# Designing a minibinder against a Bacillaceae MaoC-like protein

An arginine provides the only positively charged side chain in this site on a MaoC-like domain-containing protein from Bacillaceae. It sits on a beta strand, beside a helical surface rich in methionine and leucine.

Target sequence: MCVRISRTLTITEEKIKQYAFLSGDFNQIHLDQKEAERYKFKEPIAHGMLTMGLTLEIASSFTEKGMRISTYEMQFIKPIFQNDLIYIVAKKKKQDYGSIYLEITGRKQNELVVRGELALERLSSIHFNNATKESGM

Starting minibinder, 93 residues: MVEEIIRRLFARYGYEVVELRKSPDGSIRLRVRDLPSGHEVVIRFDLPPSSDDGRAVLGLAAQLLVLLAAEQGRREDAAEDVRAAVREFLASQ

Here is the predicted structure of the unmutated complex.
Amino acid sequence: MCVRISRTLTITEEKIKQYAFLSGDFNQIHLDQKEAERYKFKEPIAHGMLTMGLTLEIASSFTEKGMRISTYEMQFIKPIFQNDLIYIVAKKKKQDYGSIYLEITGRKQNELVVRGELALERLSSIHFNNATKESGM
Amino acid sequence: MVEEIIRRLFARYGYEVVELRKSPDGSIRLRVRDLPSGHEVVIRFDLPPSSDDGRAVLGLAAQLLVLLAAEQGRREDAAEDVRAAVREFLASQ
């Protein structure tokens, strides 16, 4: 009944470093093994906002040409660490003319780590007027 | 400070930052408007406890901008502009 798409993402050291440069957040708890160990983590902890960007990438891969994001909400539930493998599931909840509504979940080994919602909209979402009654029969 | 950097970034790609603020519940909201069409994108996220909200907000805004710019065929331009914005932000610290 529900249409769903899934992706796997590995939170690599490279992705964490790229995000640090993108965001300017060079806190060593994300980048240095010894610093992570001082906080009792086995691996550096990923920036919370990196996960948001990765789930947004899943949504963009679901988008056909002519769709764009209108709403994106994300809740972070559990920490994510370097080398974690995250299973992202985007499930279509509803589709209207011009809009698609998705529920997004991310799981690490069956534990829910992120959850969110995404709405996509056609670039011409209001175009129904120009499609219907321009006929001057 | 970081808000001004973000506003300039989005403006280069035809977006106006309509709202960027922290809600009473601790979540951050970013609303941007595509000026040609009037289409708005609303992003809301919870920040982990942190002493560096500015970097988190910049990182989120940067990721959104790169995604939006890619839809315009300007992904590489956005990546360069983001790096410059990050340098500006860090210099202001």

All structures and outcomes here were computed rather than measured, with each mutation's effect inferred from a prediction of the complex.

In the starting model, the binder's strand 3 paired with the target's S70, Y72 and M74. The binder's D34, S37 and H39 gathered around that arginine, R68. Helix 2 of the binder lay across the target's M49, M52 and L56, while helix 3 reached L22, S23 and F26. Every mutation was made in the binder, and each variant was built on and compared with the template, the best design up to that point.

## 1. Positions 41, 55 and 67

The V41→A + R55→Q + L67→M variant was predicted to be a stronger binder than the template. On strand 3, A41 still touched the target's I69. On helix 2, Q55 kept arginine's hydrogen bond to the target's G24 backbone, so that bond needed no positive charge. M67 stayed against the target's L56 and S60 but left I69.

Elsewhere, the binder's D46 and E71 gained hydrogen bonds to the target's F76 backbone and T63, respectively. No single mutation could be credited, and all three entered the template.

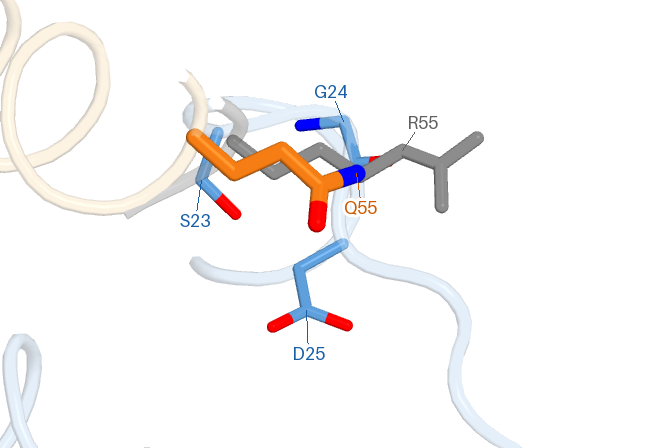
R55→Q beside the target's S23, G24 and D25, with the old side chain gray, the new one orange and target residues blue. Here and below, any dashes link polar atoms that lie close in one sampled model; some don't hold up in repeat predictions, and the text doesn't count them.

## 2. Positions 64, 82 and 90

The L64→M + V82→M + L90→P variant's predicted affinity for the target fell sharply, and the model could not place it reliably. L64 had rested against the target's L56, V82 against L22, and L90 had grazed G24. Proline lacks the amide hydrogen that helices use, so it may have disturbed helix 3, although either methionine could also have contributed. The template was kept.

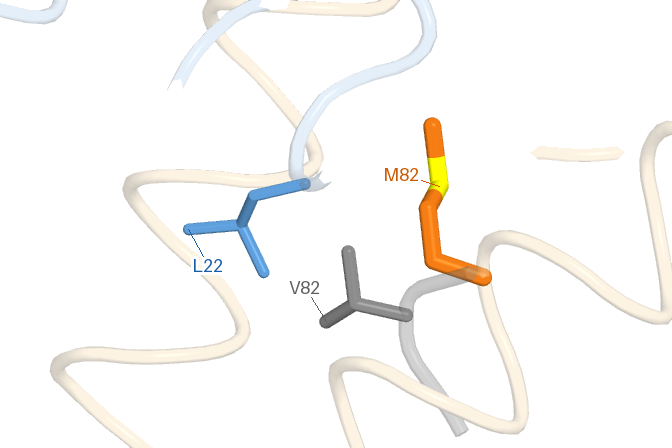
V82→M near the target's L22.

## 3. Positions 15, 44 and 90

Y15→W + R44→M + L90→Y on the binder: predicted binding far down against the template. Neither residue at position 15 held a steady target contact. M44 preserved the backbone pairing with the target's Y72 and M74 and leaned on E73, while Y90 added a hydrogen bond to the G24 backbone. Removing a positive charge beside the acidic E73 may have hurt, but the contacts did not explain so large a drop. None of the mutations was retained.

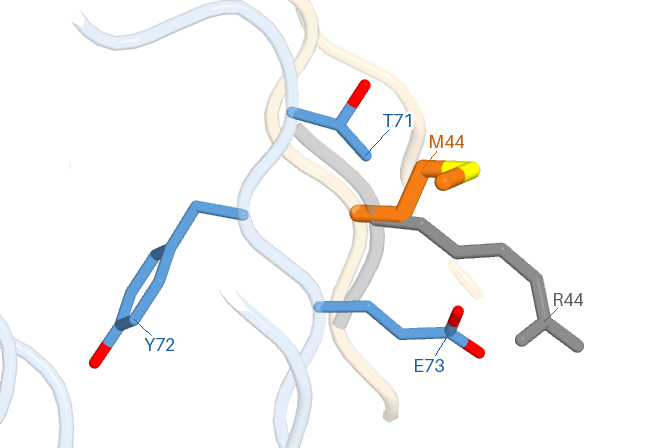
R44→M alongside the target's T71, Y72 and E73.

## 4. Positions 39, 62 and 71

The H39→Q + A62→L + E71→Q variant was predicted to bind far more weakly than the template, with no dependable placement. H39 had lain against the target's R68 and I126, A62 against L22, and E71 had hydrogen-bonded to T63. The variant removed a ring, added bulk and neutralized a charge all at once, leaving the cause unresolved. It was set aside.

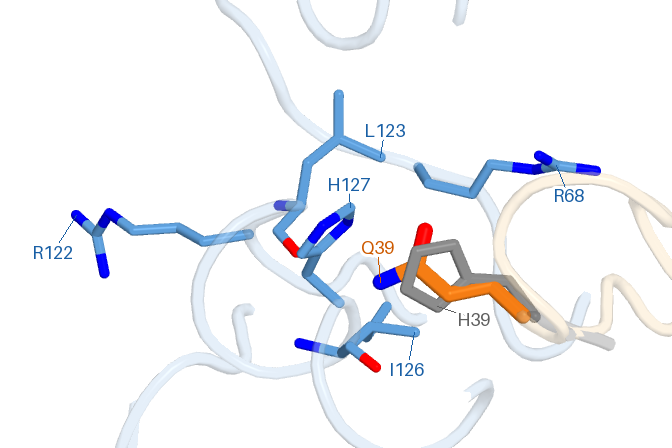
H39→Q near the target's R68, L123 and I126, with the variant laid onto the earlier design's pose.

## 5. Position 39

The H39→R variant's modelled affinity decreased steeply. Histidine, usually uncharged, had rested against the target's R68, whereas arginine brought a second positive charge close to it. The binder's A41, L60 and M67 also lost contacts with the target's I69, M74 and S60, respectively. Because this mutation came alone, the loss could be assigned to it, with charge repulsion a likely reason. H39 stayed.

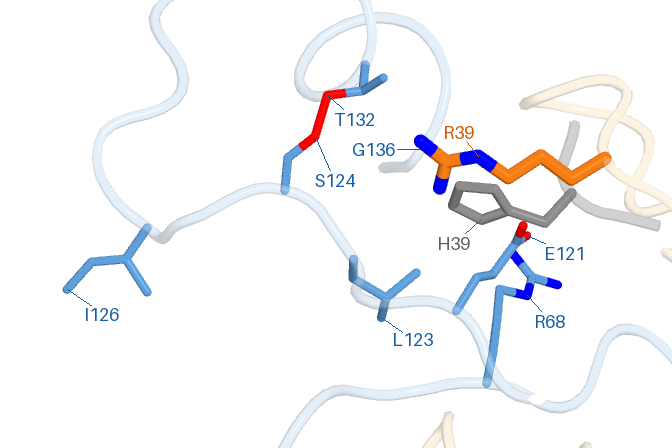
H39→R near the target's R68, E121 and I126.

## 6. Positions 39, 45 and 56

H39→R + F45→Y + A56→P on the binder: computed binding sharply down, with no trustworthy complex. F45 had sat against the target's M49 and M74, and A56 against M49. Tyrosine added a polar hydroxyl to that greasy patch, and proline risked distorting helix 2. Since H39→R was costly alone, the result said little about either. The template was unchanged.

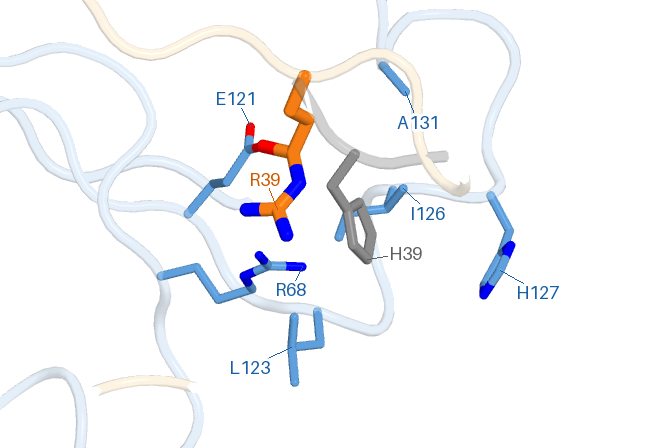
H39→R with the target's R68, E121, L123 and I126.

## 7. Position 40

The E40→Q variant was predicted to bind about as well as the template. Both residues only brushed the target's I69 and S70, so the charge at this strand 3 position appeared to matter little. E40 was retained.

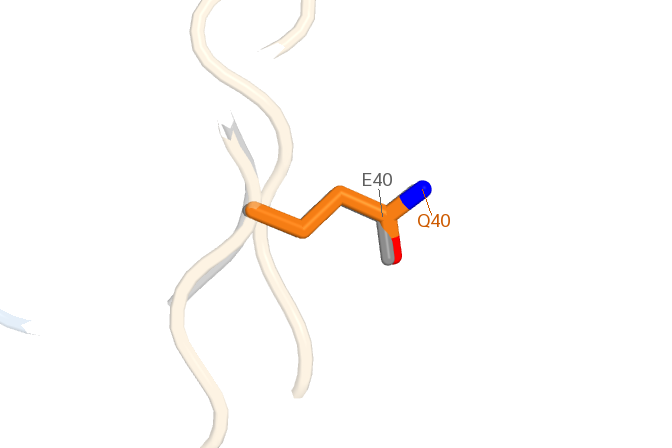
E40→Q, with no target residue close enough to be drawn.

## 8. Position 86

The V86→A variant's predicted affinity increased. On helix 3, alanine kept valine's contact with the target's S23. Elsewhere, the binder's H39 regained a hydrogen bond to the I69 backbone and reached E121, and I43 met Y72, although D46 lost its bond to the F76 backbone. A less hydrophobic residue may have suited the polar surroundings of S23, but the local contact did not explain the gain. This variant became the template.

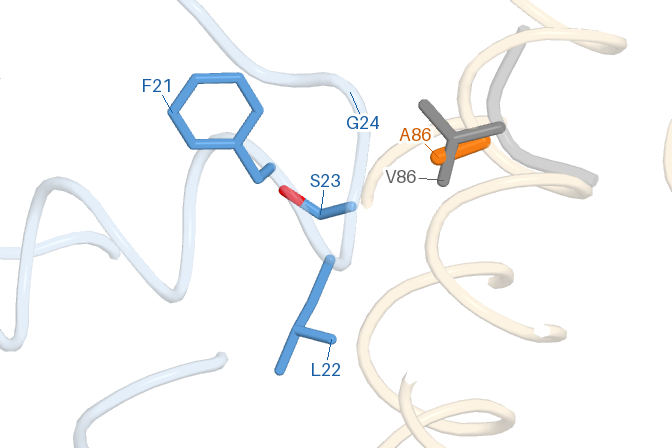
V86→A beside the target's F21, L22, S23 and G24.

## 9. Position 60

L60→I on the binder: predicted binding steeply down. Isoleucine kept leucine's contact with the target's M49 and added M74, but the binder's F45 lost M52 and Y72. Isoleucine branches closer to the backbone and suits helices less well, so it may have upset the packing between helix 2 and F45. Matching size and hydrophobicity was not enough, and L60 stayed.

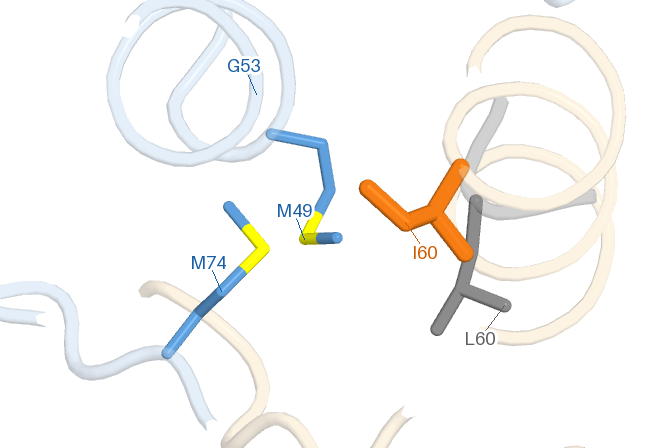
L60→I against the target's M49, G53 and M74.

## 10. Positions 34, 64 and 82

The D34→E + L64→I + V82→D variant was modelled as a much weaker binder than the template, and its position on the target was uncertain. D34 had formed a salt bridge with the target's R68, L64 had skimmed L56, and V82 had touched L22. Aspartate beside that leucine was a plausible liability, since burying a charge is costly, but it was not tested alone. The variant was dropped.

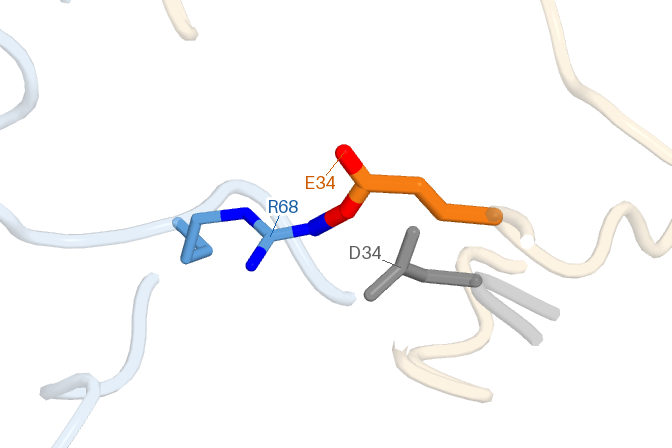
D34→E near the target's R68.

## 11. Positions 39, 48 and 59

The H39→R + P48→G + G59→Q variant's computed affinity fell heavily, and no reliable pose emerged. H39 had been contacting the target's R68 and S70 and hydrogen-bonding to E121 and the I69 backbone. The binder's P48 had met the target's G48 and F76, while G59 lay just within reach of Y19, S23 and M49. Glycine may have loosened the loop and glutamine crowded the interface, but H39→R again obscured their effects. The template stood.

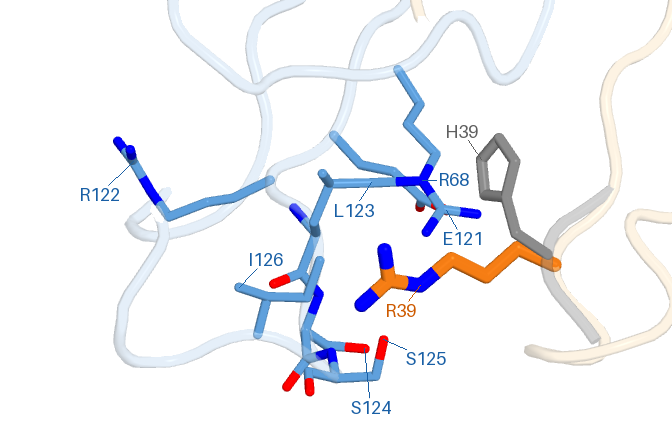
H39→R near the target's R68, E121 and I126, with the variant laid onto the earlier design's pose.

## 12. Position 83

R83→M on the binder: predicted binding far down, with no convincing placement. R83, on helix 3, had lain against the target's F21. Methionine offers a long nonpolar chain but cannot reproduce arginine's attraction to an aromatic ring or its salt bridges within a fold. Either loss might have mattered, though the F21 contact alone did not establish why. R83 was kept.

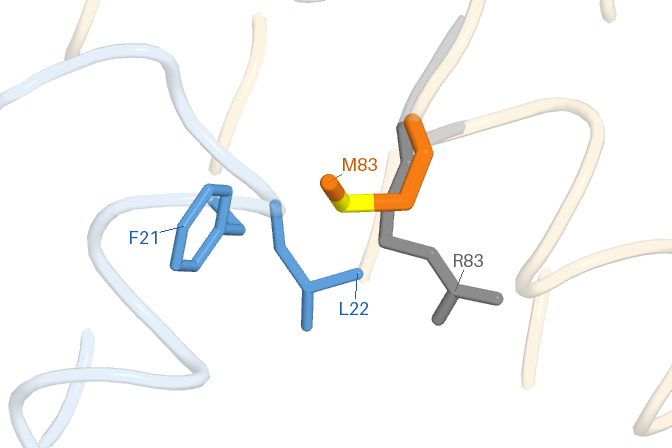
R83→M near the target's F21 and L22, with the variant laid onto the earlier design's pose.

## 13. Positions 42, 45 and 47

The V42→F + F45→L + L47→K variant was predicted to be a far weaker binder than the template. F42 preserved the strand pairing and reached the target's E73. However, F45 had nestled among the target's M49, M52, Y72 and M74, and L45 touched only F76. Position 47 traded a glancing contact with M49 for one with F76.

The pose shifted, and the binder's H39 and Q55 lost their hydrogen bonds to the target backbone. Loss of the aromatic anchor was a likely cause, though not isolated. Nothing was carried forward.

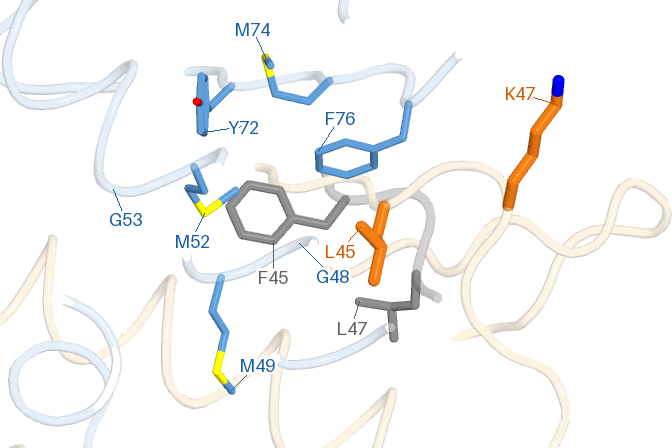
F45→L + L47→K near the target's M49, M52, Y72, M74 and F76.

## 14. Position 46

The D46→M variant's predicted affinity was maintained. Methionine kept the backbone pairing with the target's M74, extended it to F76 and lay against Q75. These added contacts brought no clear benefit, suggesting that this end of strand 3 tolerated quite different side chains. The template kept D46.

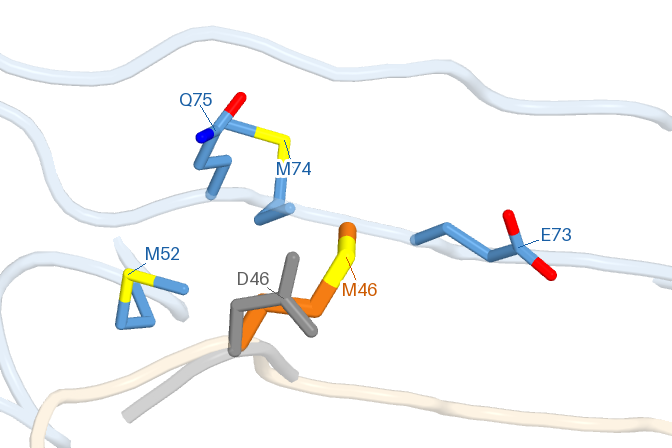
D46→M beside the target's E73, M74 and Q75.

## 15. Positions 42, 46 and 86

V42→Q + D46→N + A86→T on the binder: predicted binding up against the template. Q42 kept valine's backbone pairing, added contact with the target's T71 and hydrogen-bonded to E73. N46 stayed paired with M74, met Q75 and F76, and bonded to the F76 backbone. T86 exchanged alanine's S23 contact for L22, including a hydrogen bond to its backbone.

Neutral polar side chains thus appeared to suit these edges of the site, although their individual shares were unknown. All three joined the template.

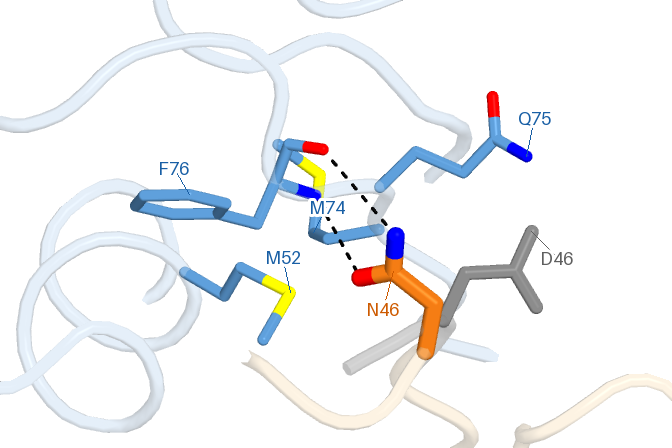
D46→N next to the target's M74, Q75 and F76.

## 16. Positions 42, 43 and 47

The Q42→T + I43→V + L47→D variant was predicted to bind more weakly than the template. The shorter T42 kept the strand pairing but lost the target's T71 and E73, while V43 still touched Y72. D47 left M49 for Q75 and F76, bonding to the F76 backbone as the binder's N46 lost that bond. F45 also lost the target's G53 and Y72. The new contacts apparently did not make up for these losses, and the template was retained.

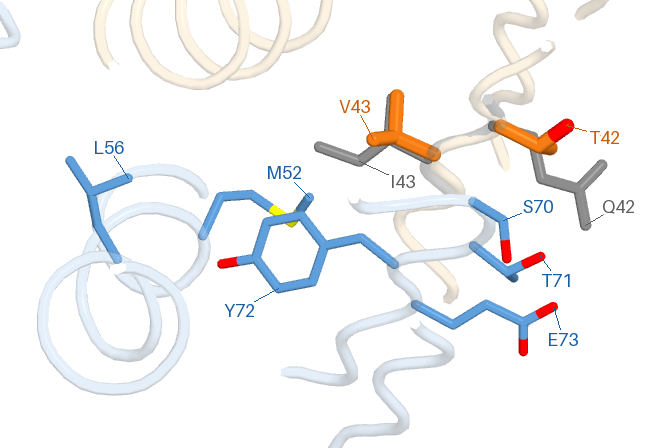
Q42→T + I43→V along the target's S70, T71, Y72 and E73.

## 17. Positions 47, 62 and 63

The L47→D + A62→I + Q63→L variant's modelled affinity decreased. D47 again bonded to the target's F76 backbone, and I62 made fuller contact with L22 and reached S23. Q63 had touched the target's Y19 and hydrogen-bonded to the M49 backbone; leucine could not make that bond and met M52 instead. The pose shifted, Q42 lost its bond to E73, and F45 again left G53 and Y72. L47→D, shared with variant 16, was a suspect but was never tested alone. The template stayed.

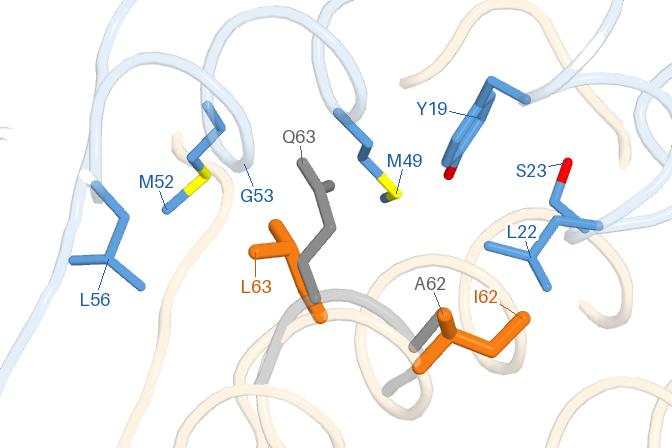
A62→I + Q63→L near the target's Y19, L22, S23, M49 and M52.

## The resulting design

Variant 15 was the best overall, differing from the start by V41→A + V42→Q + D46→N + R55→Q + L67→M + V86→T. Its interface was modelled with confidence, and it was predicted to bind far better than the starting design.

Final sequence: MVEEIIRRLFARYGYEVVELRKSPDGSIRLRVRDLPSGHEAQIRFNLPPSSDDGQAVLGLAAQLLVMLAAEQGRREDAAEDVRAATREFLASQ

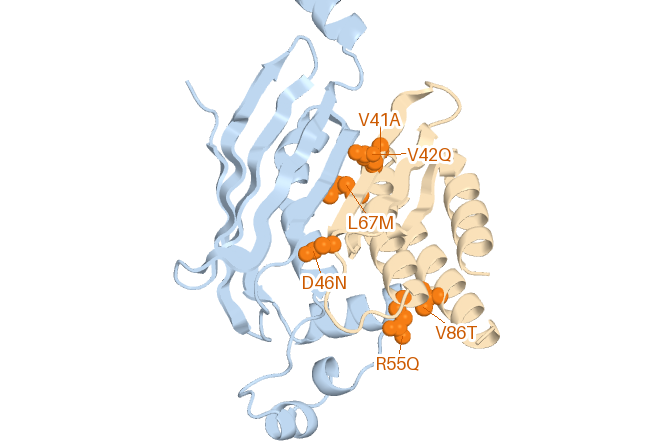
The whole final complex, with the target pale blue, the binder pale orange and side chains that differ from the start as orange spheres.

## What the target wants

The predictions favored a binder strand paired with the target's S70, Y72 and M74, with an aromatic F45 settled among M49, M52, G53, Y72 and M74. Single mutations supported histidine at binder position 39 beside the target's R68, leucine at 60 against M49, arginine at 83 against F21, and alanine over valine at 86.

Around that core, the favored design used neutral hydrogen-bonding side chains: Q42 to the target's E73, and N46, Q55, Q63 and T86 to the backbones of F76, G24, M49 and L22, respectively. Nonpolar M67 and V82 covered the target's L56 and L22. Evidence for these came from combined mutations, while binder positions 40 and 46 each tolerated a single substitution.

The predictions argued most clearly against arginine at 39, isoleucine at 60 and methionine at 83. More tentatively, they disfavored helix prolines, charges at 47 or 82, and changes that pulled F45 away from the target's Y72.